# Shaping a minibinder for a universal stress protein

The target is a universal stress protein from Burkholderiaceae, possibly a single domain of it, and the binder is a 90-residue minibinder.

Target sequence: MLLVYDGTDEAKSALLRCAELSVALAARVDVVTVVNFADDNAMCGGMLSSAAMTQLEDQARSALREAIDALGVNGVVARGHVVFGGVLEAITRMVDLLQSDVIVVGHRTRSWLERWYHGRALHVDLVERVKGSMIVTVTPA

Starting design: GKYRLKFYGSDGDTKPLQVKISNGEDAPSFSEDDFEEIAKFFEKYLEKGDSFVVNVIEEEDDDDDDDEEEALLILIIIIALYLYLRRHSQ

Predicted structure:
Amino acid sequence: MLLVYDGTDEAKSALLRCAELSVALAARVDVVTVVNFADDNAMCGGMLSSAAMTQLEDQARSALREAIDALGVNGVVARGHVVFGGVLEAITRMVDLLQSDVIVVGHRTRSWLERWYHGRALHVDLVERVKGSMIVTVTPA
Amino acid sequence: GKYRLKFYGSDGDTKPLQVKISNGEDAPSFSEDDFEEIAKFFEKYLEKGDSFVVNVIEEEDDDDDDDEEEALLILIIIIALYLYLRRHSQ
């Protein structure tokens, strides 16, 4: 089971739900955090220094470690992955590498999608690229 | 509350499968016909090797915390069925 995690409050709620599903289904969890330098580079005057890129990577690794620790408190042993590049391409690479059966994408992870991803919802575009996977989303009232 | 499951694949042009799930006082329930339709949908995409989406949609605004537990039960059932069928197709 693959979870896309961006560190927002919405992603923390999705992480807790993923923990409950993992326990109920005896499923392994892989957590993926995507680092997209393109938008941040544009804001930094067109050049991102080596130190700034290291800081962004360290922030992503710290958020991922917090996610893994939270899953561990809930009895779930998960693997963490930091992936660089475009959101859709990075997730597609990880799904293929991990041979993920189920991909959880919450509507609430949409907050980081609005910064980095325009057009259709991520799960719609993802279903066109990924093979052999079930993509699960929850739309609240 | 009431839930609707919306199933759609990469085919874009195919009408999505929709299943209404009503709950009694205790738990969400699936009719045998609904379960067979879901299983046929899963088998179709497993044979093709394609991906598909299941969107769990809450239709009523009840503001009740029990709705989160019901959505979880629905997800457990659907994912368990998919994983079962996936193992038998592999």
């Amino acid at each position: 089971m693959l979870l896309v995690y961006d560190g927002t409050d919405e992603a923390k709620s999705a992480l807790l739900r993923c923990a409950e599903l993992s326990v109920a289904l005896a499923a392994r969890v892989d957590v993926v955090t995507v680092v997209n330098f393109a938008d941040d580079n544009a804001m930094c005057g067109g050049m991102l220094s080596s130190a700034a890129m290291t800081q962004l990577e360290d922030q992503a690794r710290s958020a991922l470690r917090e996610a893994i620790d939270a899953l561990g408190v809930n009895g779930v042993v998960a693997r963490g992955h930091v992936v660089f590049g475009g959101v859709l391409e990075a997730i597609t690479r990880m799904v293929d590498l991990l041979q993920s059966d189920v991909i959880v994408v919450g509507h609430r992870t949409r907050s980081w999608l609005e910064r980095w991803y325009h057009g259709r919802a991520l799960h719609v575009d993802l279903v066109e690229r990924v093979k052999g996977s079930m993509i699960v989303t929850v739309t609240p009232a | 509350g009431k839930y609707r499951l919306k199933f759609y694949g990469s085919d874009g042009d195919t009408k999505p499968l929709q299943v209404k799930i009503s709950n009694g006082e205790d738990a969400p329930s699936f009719s045998e016909d609904d379960f067979e339709e879901i299983a046929k949908f899963f088998e179709k995409y497993l044979e093709k090797g394609d991906s598909f989406v299941v969107n769990v949609i809450e239709e009523e605004d009840d503001d009740d915390d029990d709705d989160e537990e019901e959505a979880l039960l629905i997800l457990i059932i659907i994912i368990a069925l998919y994983l079962y069928l996936r193992r038998h197709s592999q």

The binder lays its third strand, from Phe52 to Glu58, alongside the target strand running from Ser133 to Thr139, joined by backbone hydrogen bonds. The binder loop just before it meets target Val127 through Ser133. The binder's second helix rests on target Glu20, Leu21, Ala24 and Leu25 and reaches Asp101.

All structures and shifts in binding here are computed, not measured. Each mutant is made from the best design so far and compared with it.

## Loop, helix and strand contacts

Q: Binder Gly49 makes a backbone hydrogen bond with target Gly132. In what direction, if any, would G49T move predicted binding?

A: Downward. Thr49 keeps no steady contact with the target. A branched side chain may not tolerate the loop shape that glycine allows.

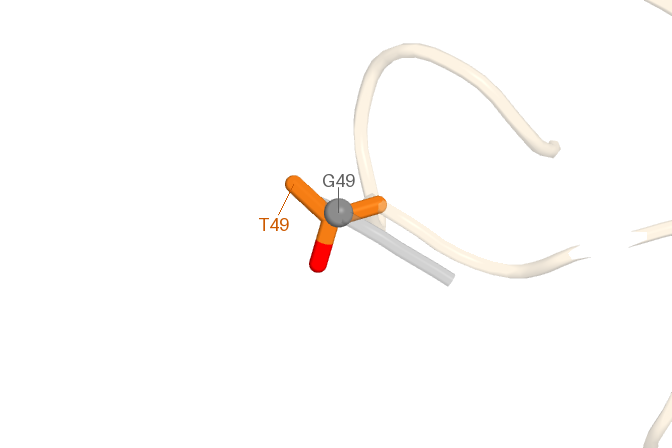
G49T, with no target residue near enough to draw; close-ups show old side chains in gray, new ones in orange and target residues in blue. Each close-up shows one of several predicted models, with close polar atoms joined by dashes; the text goes by what most predictions agree on, which may be fewer bonds.

Q: Binder Leu72, in the helix, lies against target Glu20 and Leu21. Is predicted binding lost with L72I?

A: No, it is about the same. Ile72 keeps Glu20 and trades Leu21 for Arg17, so either hydrophobic shape seems to serve. Leucine stays.

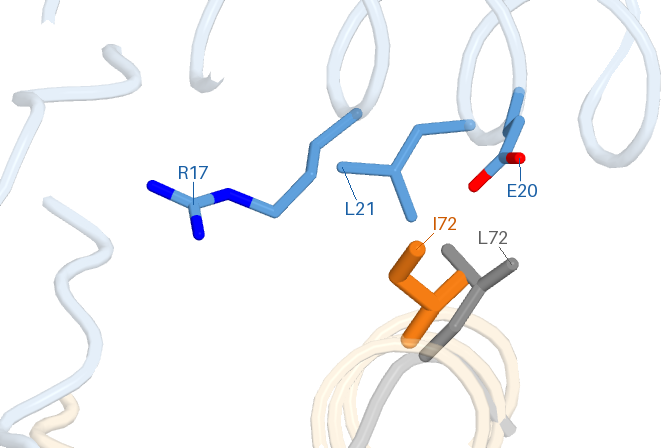
L72I beside target Arg17, Glu20 and Leu21.

Q: Binder Phe52 bonds through its backbone to target Ser133 and Ile135 and leans on Met134. Would I regret ordering F52W, going by the prediction?

A: Probably; modelled binding gets much worse. Trp52 keeps the same contacts, so they do not explain the drop. The larger ring may fit poorly.

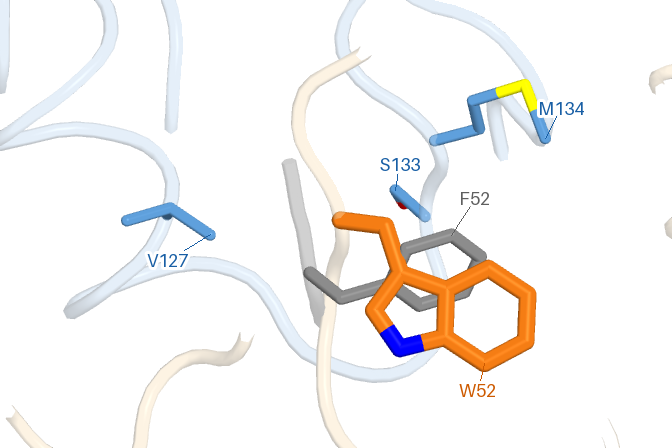
F52W with target Val127, Ser133 and Met134.

## The strand and its neighbours

Q: Binder Ser51 touches target Val127 and Ser133 and bonds to the backbone of Val130, Gly132 and Ser133. Asn55 meets target Thr137 and Thr139, Leu75 meets Leu21, and Glu60 has no steady partner. Is S51E/N55V/E60K/L75H expected to bind less or more avidly?

A: Far less avidly, and the complex cannot be placed reliably. Losing small polar side chains and a hydrophobic contact could all matter, but their shares cannot be separated.

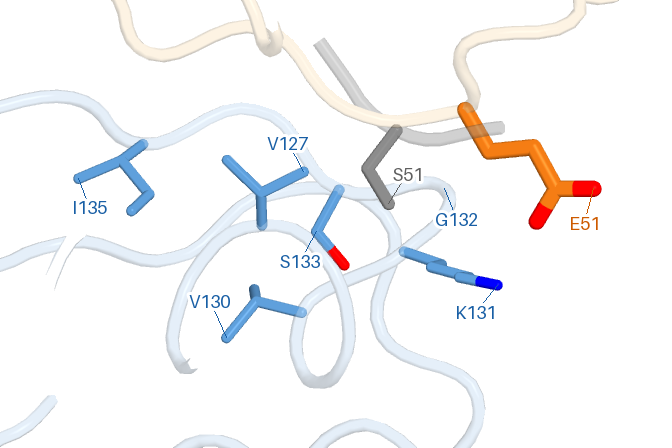
S51E with target Val127, Val130 through Ser133, and Ile135.

Q: Binder Val53 sits against target His123, Val127 and Ile135. Glu68 grazes target Arg17, Leu72 meets Glu20 and Leu21, and Tyr82 touches Met134 and bonds to Gly132. Up, down or flat: where does V53K/E68A/L72I/Y82D send predicted binding?

A: Far down, with no trustworthy arrangement of the pair. L72I was harmless alone, and the new charges at 53 and 82, both facing hydrophobic side chains, are plausible suspects.

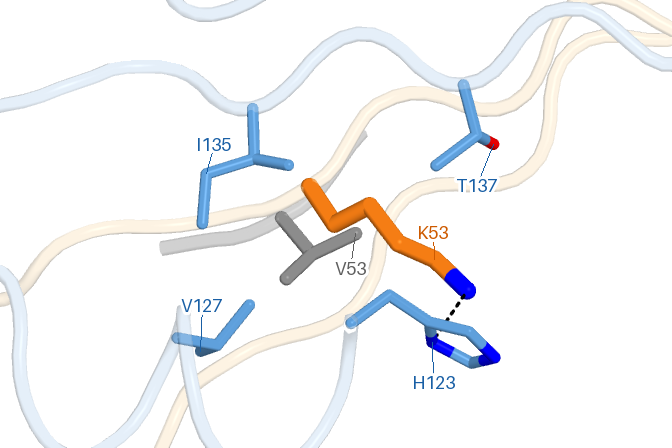
V53K with target His123, Val127, Ile135 and Thr137.

Q: What does V53F do to the modelled interaction, given binder Val53's contacts with target His123, Val127 and Ile135?

A: It loosens it. Phe53 gains Thr137 but loses Val127, and binder Tyr8 loses its bond to target His123. The site seems to suit a compact side chain.

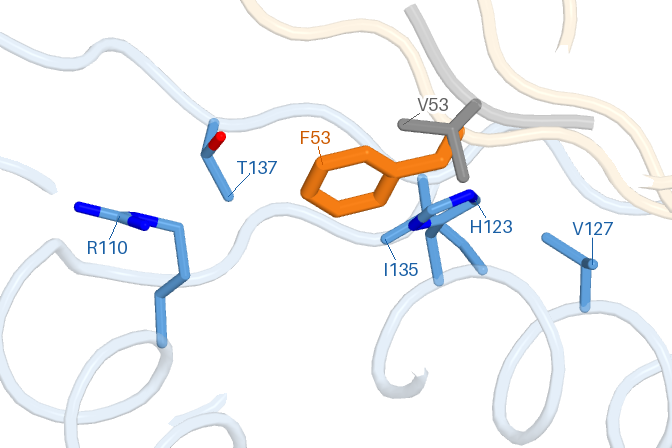
V53F with target Arg110, His123, Val127, Ile135 and Thr137.

Q: Binder Ile57 only brushes target Thr139. Which way, if any, would I57L move predicted binding?

A: It stays about put. Leu57 has no steady contact, and binder Val56 and Glu58 lose backbone bonds to the target strand. The contacts do not explain why that costs so little. Isoleucine stays.

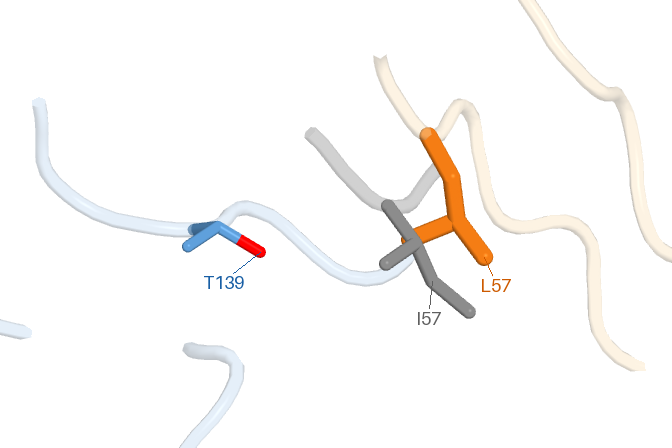
I57L beside target Thr139.

## Side chains flanking the strand

Q: Binder Tyr8 hydrogen-bonds to target His123. Is computed binding lost with Y8F?

A: No, it is preserved. Phe8 rests against His123 and Val124, suggesting that ring packing can replace the hydroxyl's bond. With no gain, tyrosine stays.

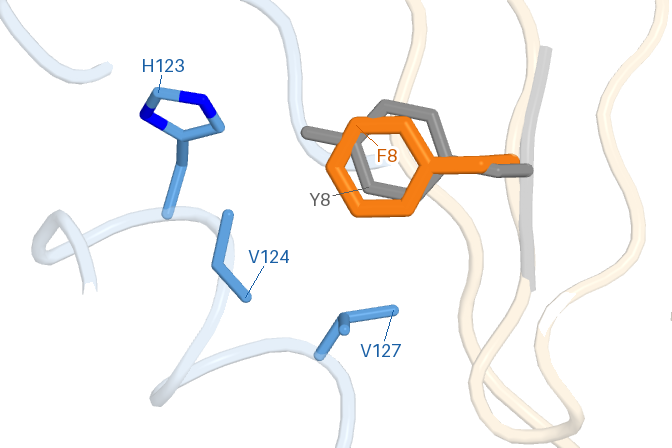
Y8F with target His123, Val124 and Val127.

Q: Binder Tyr82 bonds to the backbone of target Gly132 and lies on Met134. Is Y82M an order I'd regret, by the prediction?

A: Probably; modelled binding gets worse. Met82 keeps Met134 but loses the hydrogen bond, and binder Leu83 and Arg86 stop packing against target Asp101. Tyrosine may anchor this end of the helix.

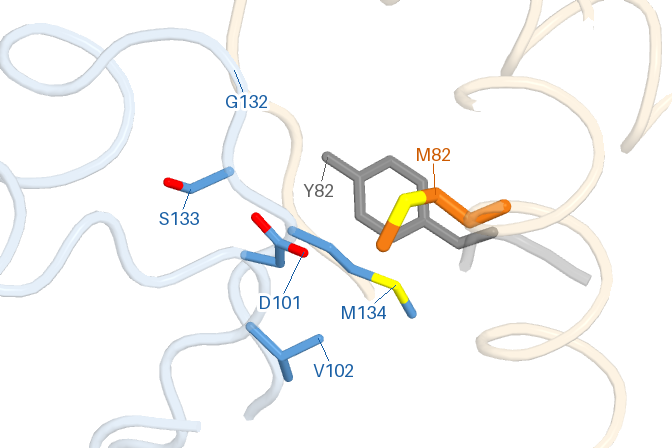
Y82M with target Asp101, Val102, Gly132, Ser133 and Met134.

Q: Binder Tyr8 bonds to target His123, Ser51 to the backbone around Gly132, and Leu75 touches Leu21, while Glu60 has no steady partner. Should Y8H/S51V/E60K/L75A bind less or more avidly in the model?

A: Far less avidly, and no dependable complex emerges. Valine lacks serine's hydroxyl and alanine has less reach than leucine, though no single change can be blamed.

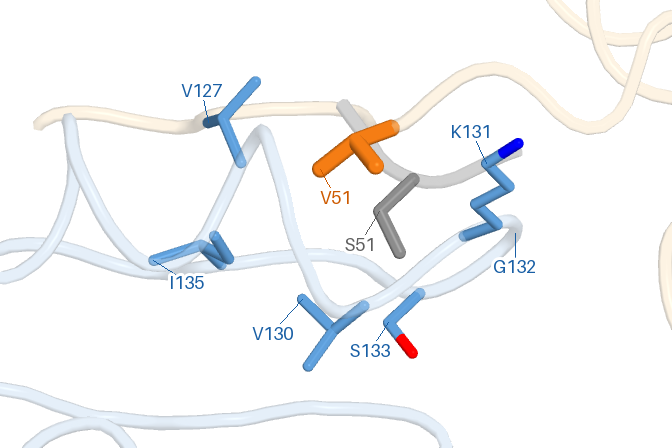
S51V with target Val127, Val130 through Ser133, and Ile135.

## Along the strand and helix

Q: Binder Val54 touches target Met134 and pairs its backbone with Ile135 and Thr137. Does V54M send predicted binding up, down or flat?

A: Up. Met54 keeps those contacts and also reaches Val136, so its longer, flexible side chain probably covers more hydrophobic surface. This becomes the best design so far.

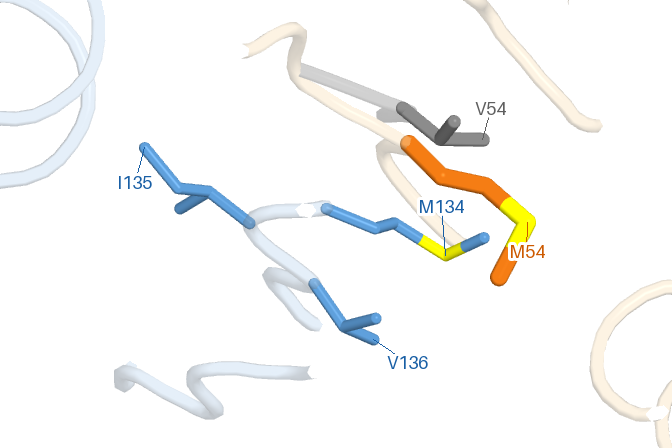
V54M with target Met134, Ile135 and Val136.

Q: Binder Ser10 touches target Val127 and Glu128, Ile76 touches Ala24 and Leu25, and Asp63 and Glu68 have no steady partners. What does S10P/D63E/E68S/I76A do to the modelled interaction?

A: It tightens it, and all four changes are carried forward. Pro10 keeps only Val127, Ala76 keeps only Leu25, and Glu63 and Ser68 stay clear. Binder Leu72 gains target Leu21, while binder Asp11 comes near the like-charged target Glu128. The helix may settle better, but the contacts offer no clear explanation and no change is isolated.

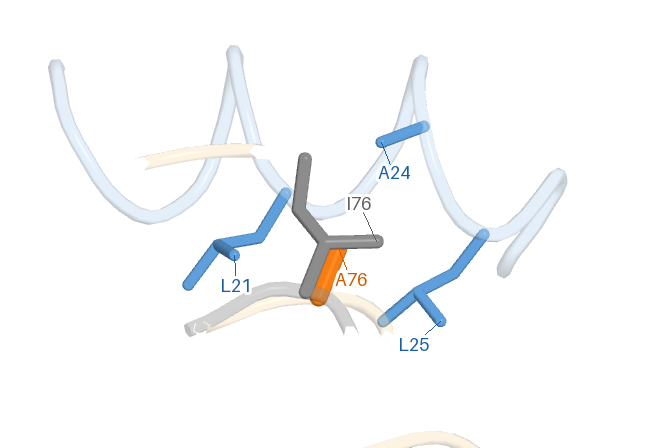
I76A with target Leu21, Ala24 and Leu25.

Q: Binder Gly49 bonds to target Gly132, Val53 touches His123 and Val127, and Met54 covers Met134 and Val136. Glu58 now forms a salt bridge with target Arg17 and contacts Val138 through Ala141. In what direction would G49Y/V53L/M54L/E58L move predicted binding?

A: Steeply downward. Tyr49 loses its contact, Leu53 swaps Val127 for Ile135, and Leu54 keeps the same partners. Leu58 gives up the salt bridge and a backbone bond to Ala141. The losses at 49 and 58 are plausible causes, though neither is isolated.

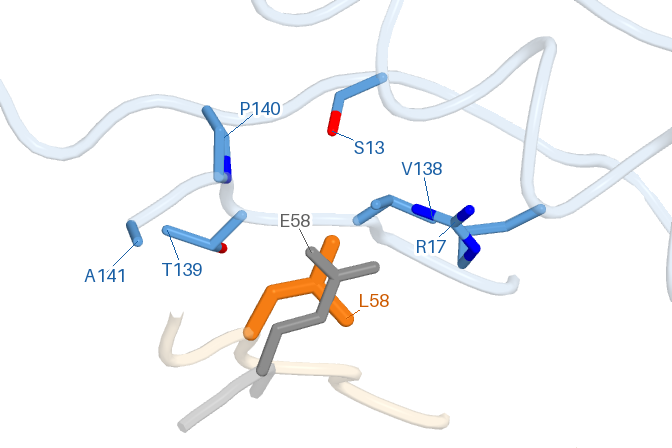
E58L with target Ser13, Arg17 and Val138 through Ala141.

Q: Binder Phe52 lies on target Met134, Asn55 bonds to Thr137 and Thr139, Ile57 touches Thr139, and Glu58 pairs with Arg17. Is predicted binding lost with F52Y/N55D/I57E/E58R?

A: Yes, it declines sharply, leaving no reliable placement. Arg58 could repel target Arg17, and the new acids may suit the strand poorly, but the effects are entangled.

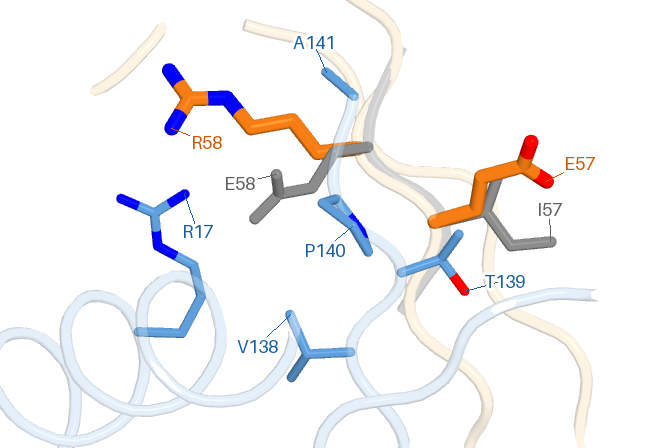
E58R and I57E with target Arg17 and Val138 through Ala141.

## Around target Asp101, Val127 and Gly132

Q: Binder Arg86 lies against target Asp101 and bonds to the backbone of Gly132. Would the prediction make me regret ordering R86K?

A: Not really; modelled binding is about unchanged. Lys86 keeps both contacts and forms a salt bridge with Asp101, so either long, positive side chain seems adequate. Arginine stays.

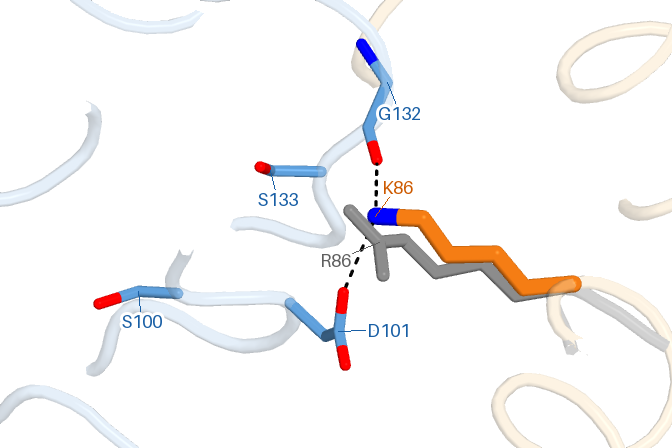
R86K with target Ser100, Asp101, Gly132 and Ser133.

Q: Binder Phe52 covers target Met134 and pairs with Ser133 and Ile135. Is F52S expected to bind less or more avidly?

A: Less avidly. Ser52 keeps the backbone bonds but loses Met134, and binder Leu75 leaves target Leu21. Taken with the tryptophan mutant, this suggests a site sized for phenylalanine.

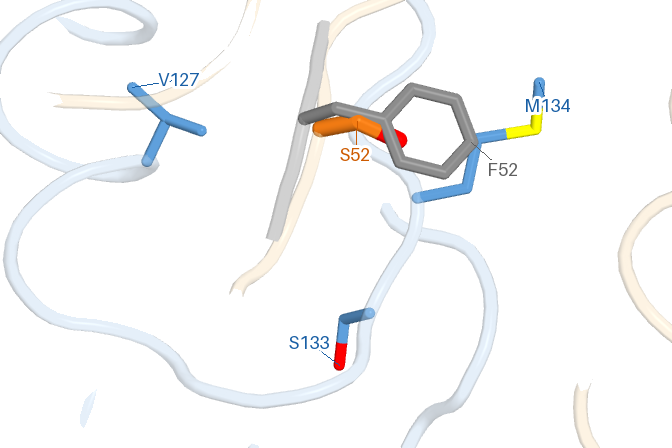
F52S with target Val127, Ser133 and Met134.

Q: Binder Tyr8 bonds to target His123, Val53 touches His123 and Val127, and Glu59 and Glu60 skim Ala141. Is predicted binding up, down or flat with Y8H/V53W/E59M/E60D?

A: Down. His8 has no steady contact, Trp53 adds Val124 and Ile135, and Met59 and Asp60 still only skim Ala141. Bulk at 53 may be unwelcome, as with phenylalanine, but the other changes could contribute.

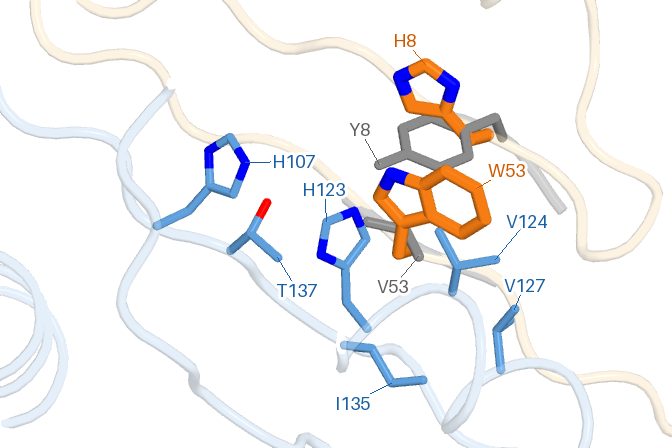
V53W and Y8H with target His107, His123, Val124, Val127, Ile135 and Thr137.

Q: Binder Ser51 touches target Val127 and Ser133 and bonds to the backbone of Val130, Gly132 and Ser133. What does S51K do to the modelled interaction?

A: It loosens it greatly. Lys51 bonds to the backbone of Val127 and Val130 but no longer to Gly132 or Ser133, and binder Tyr8 and Val53 both lose target His123. A small hydroxyl probably fits this turn best, which also agrees with the mutants carrying glutamate or valine here.

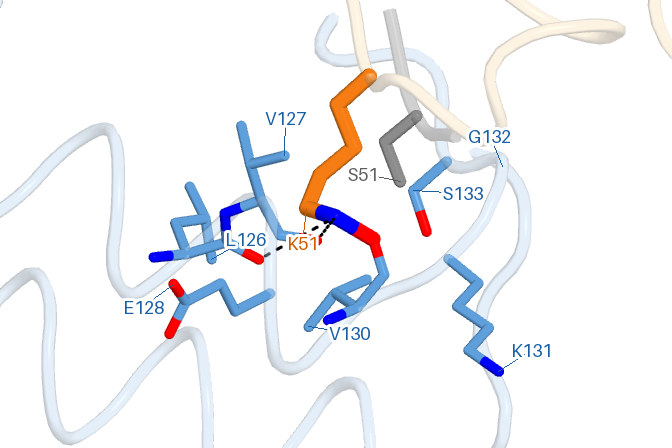
S51K with target Leu126 through Glu128 and Val130 through Ser133.

Q: Binder Arg86 meets target Asp101 and the backbone of Gly132. Which way, if any, would R86Y move predicted binding?

A: Downward. Tyr86 still touches Asp101 but loses the bond to Gly132. Since lysine is tolerated, a flexible, positive side chain is probably what matters.

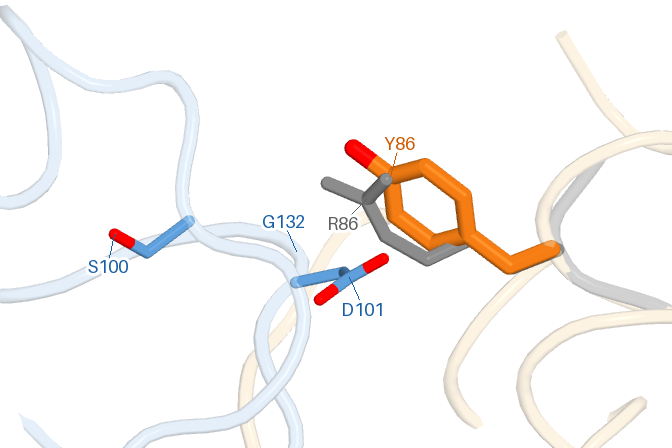
R86Y with target Ser100, Asp101 and Gly132.

## What the target asks of a binder

The best design overall carries S10P/V54M/D63E/E68S/I76A. It is predicted to bind far better than the start, with a confidently modelled interface.

Final design: GKYRLKFYGPDGDTKPLQVKISNGEDAPSFSEDDFEEIAKFFEKYLEKGDSFVMNVIEEEDDEDDDDSEEALLILAIIIALYLYLRRHSQ

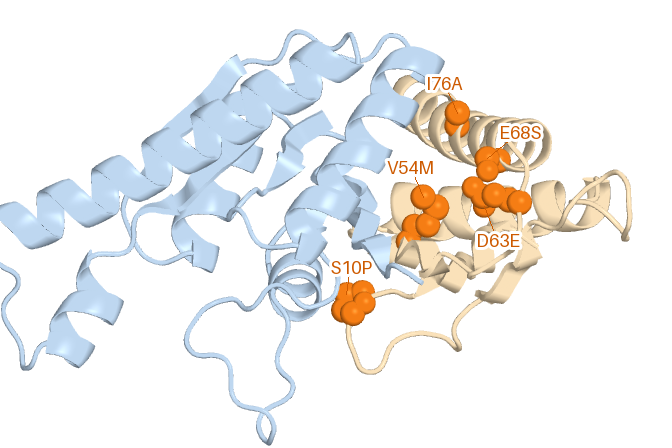
The whole final complex, with the target pale blue, the binder pale orange and side chains that differ from the start as orange spheres.

The predictions favor a binder strand paired with target Ser133 through Thr139. It does best with phenylalanine at 52, compact valine at 53 and methionine at 54 reaching target Met134 and Val136. In the preceding loop, they favor glycine at 49 and serine at 51 to engage the target backbone around Gly132. Binder Asn55 and Glu58 make polar contacts that look useful, though neither was changed alone.

On the helix, the predictions favor hydrophobic side chains at 72, 75 and 79 facing target Leu21, tyrosine at 82, and arginine or lysine at 86 beside target Asp101. Alanine suffices at 76 in the final design, and positions 8, 57 and 72 accept close substitutes.

They disfavor larger residues at 49, 51 and 53, a much bigger or smaller one at 52, and losing the bonds to target Gly132 from 82 or 86. Extra contacts alone do not ensure better predicted binding.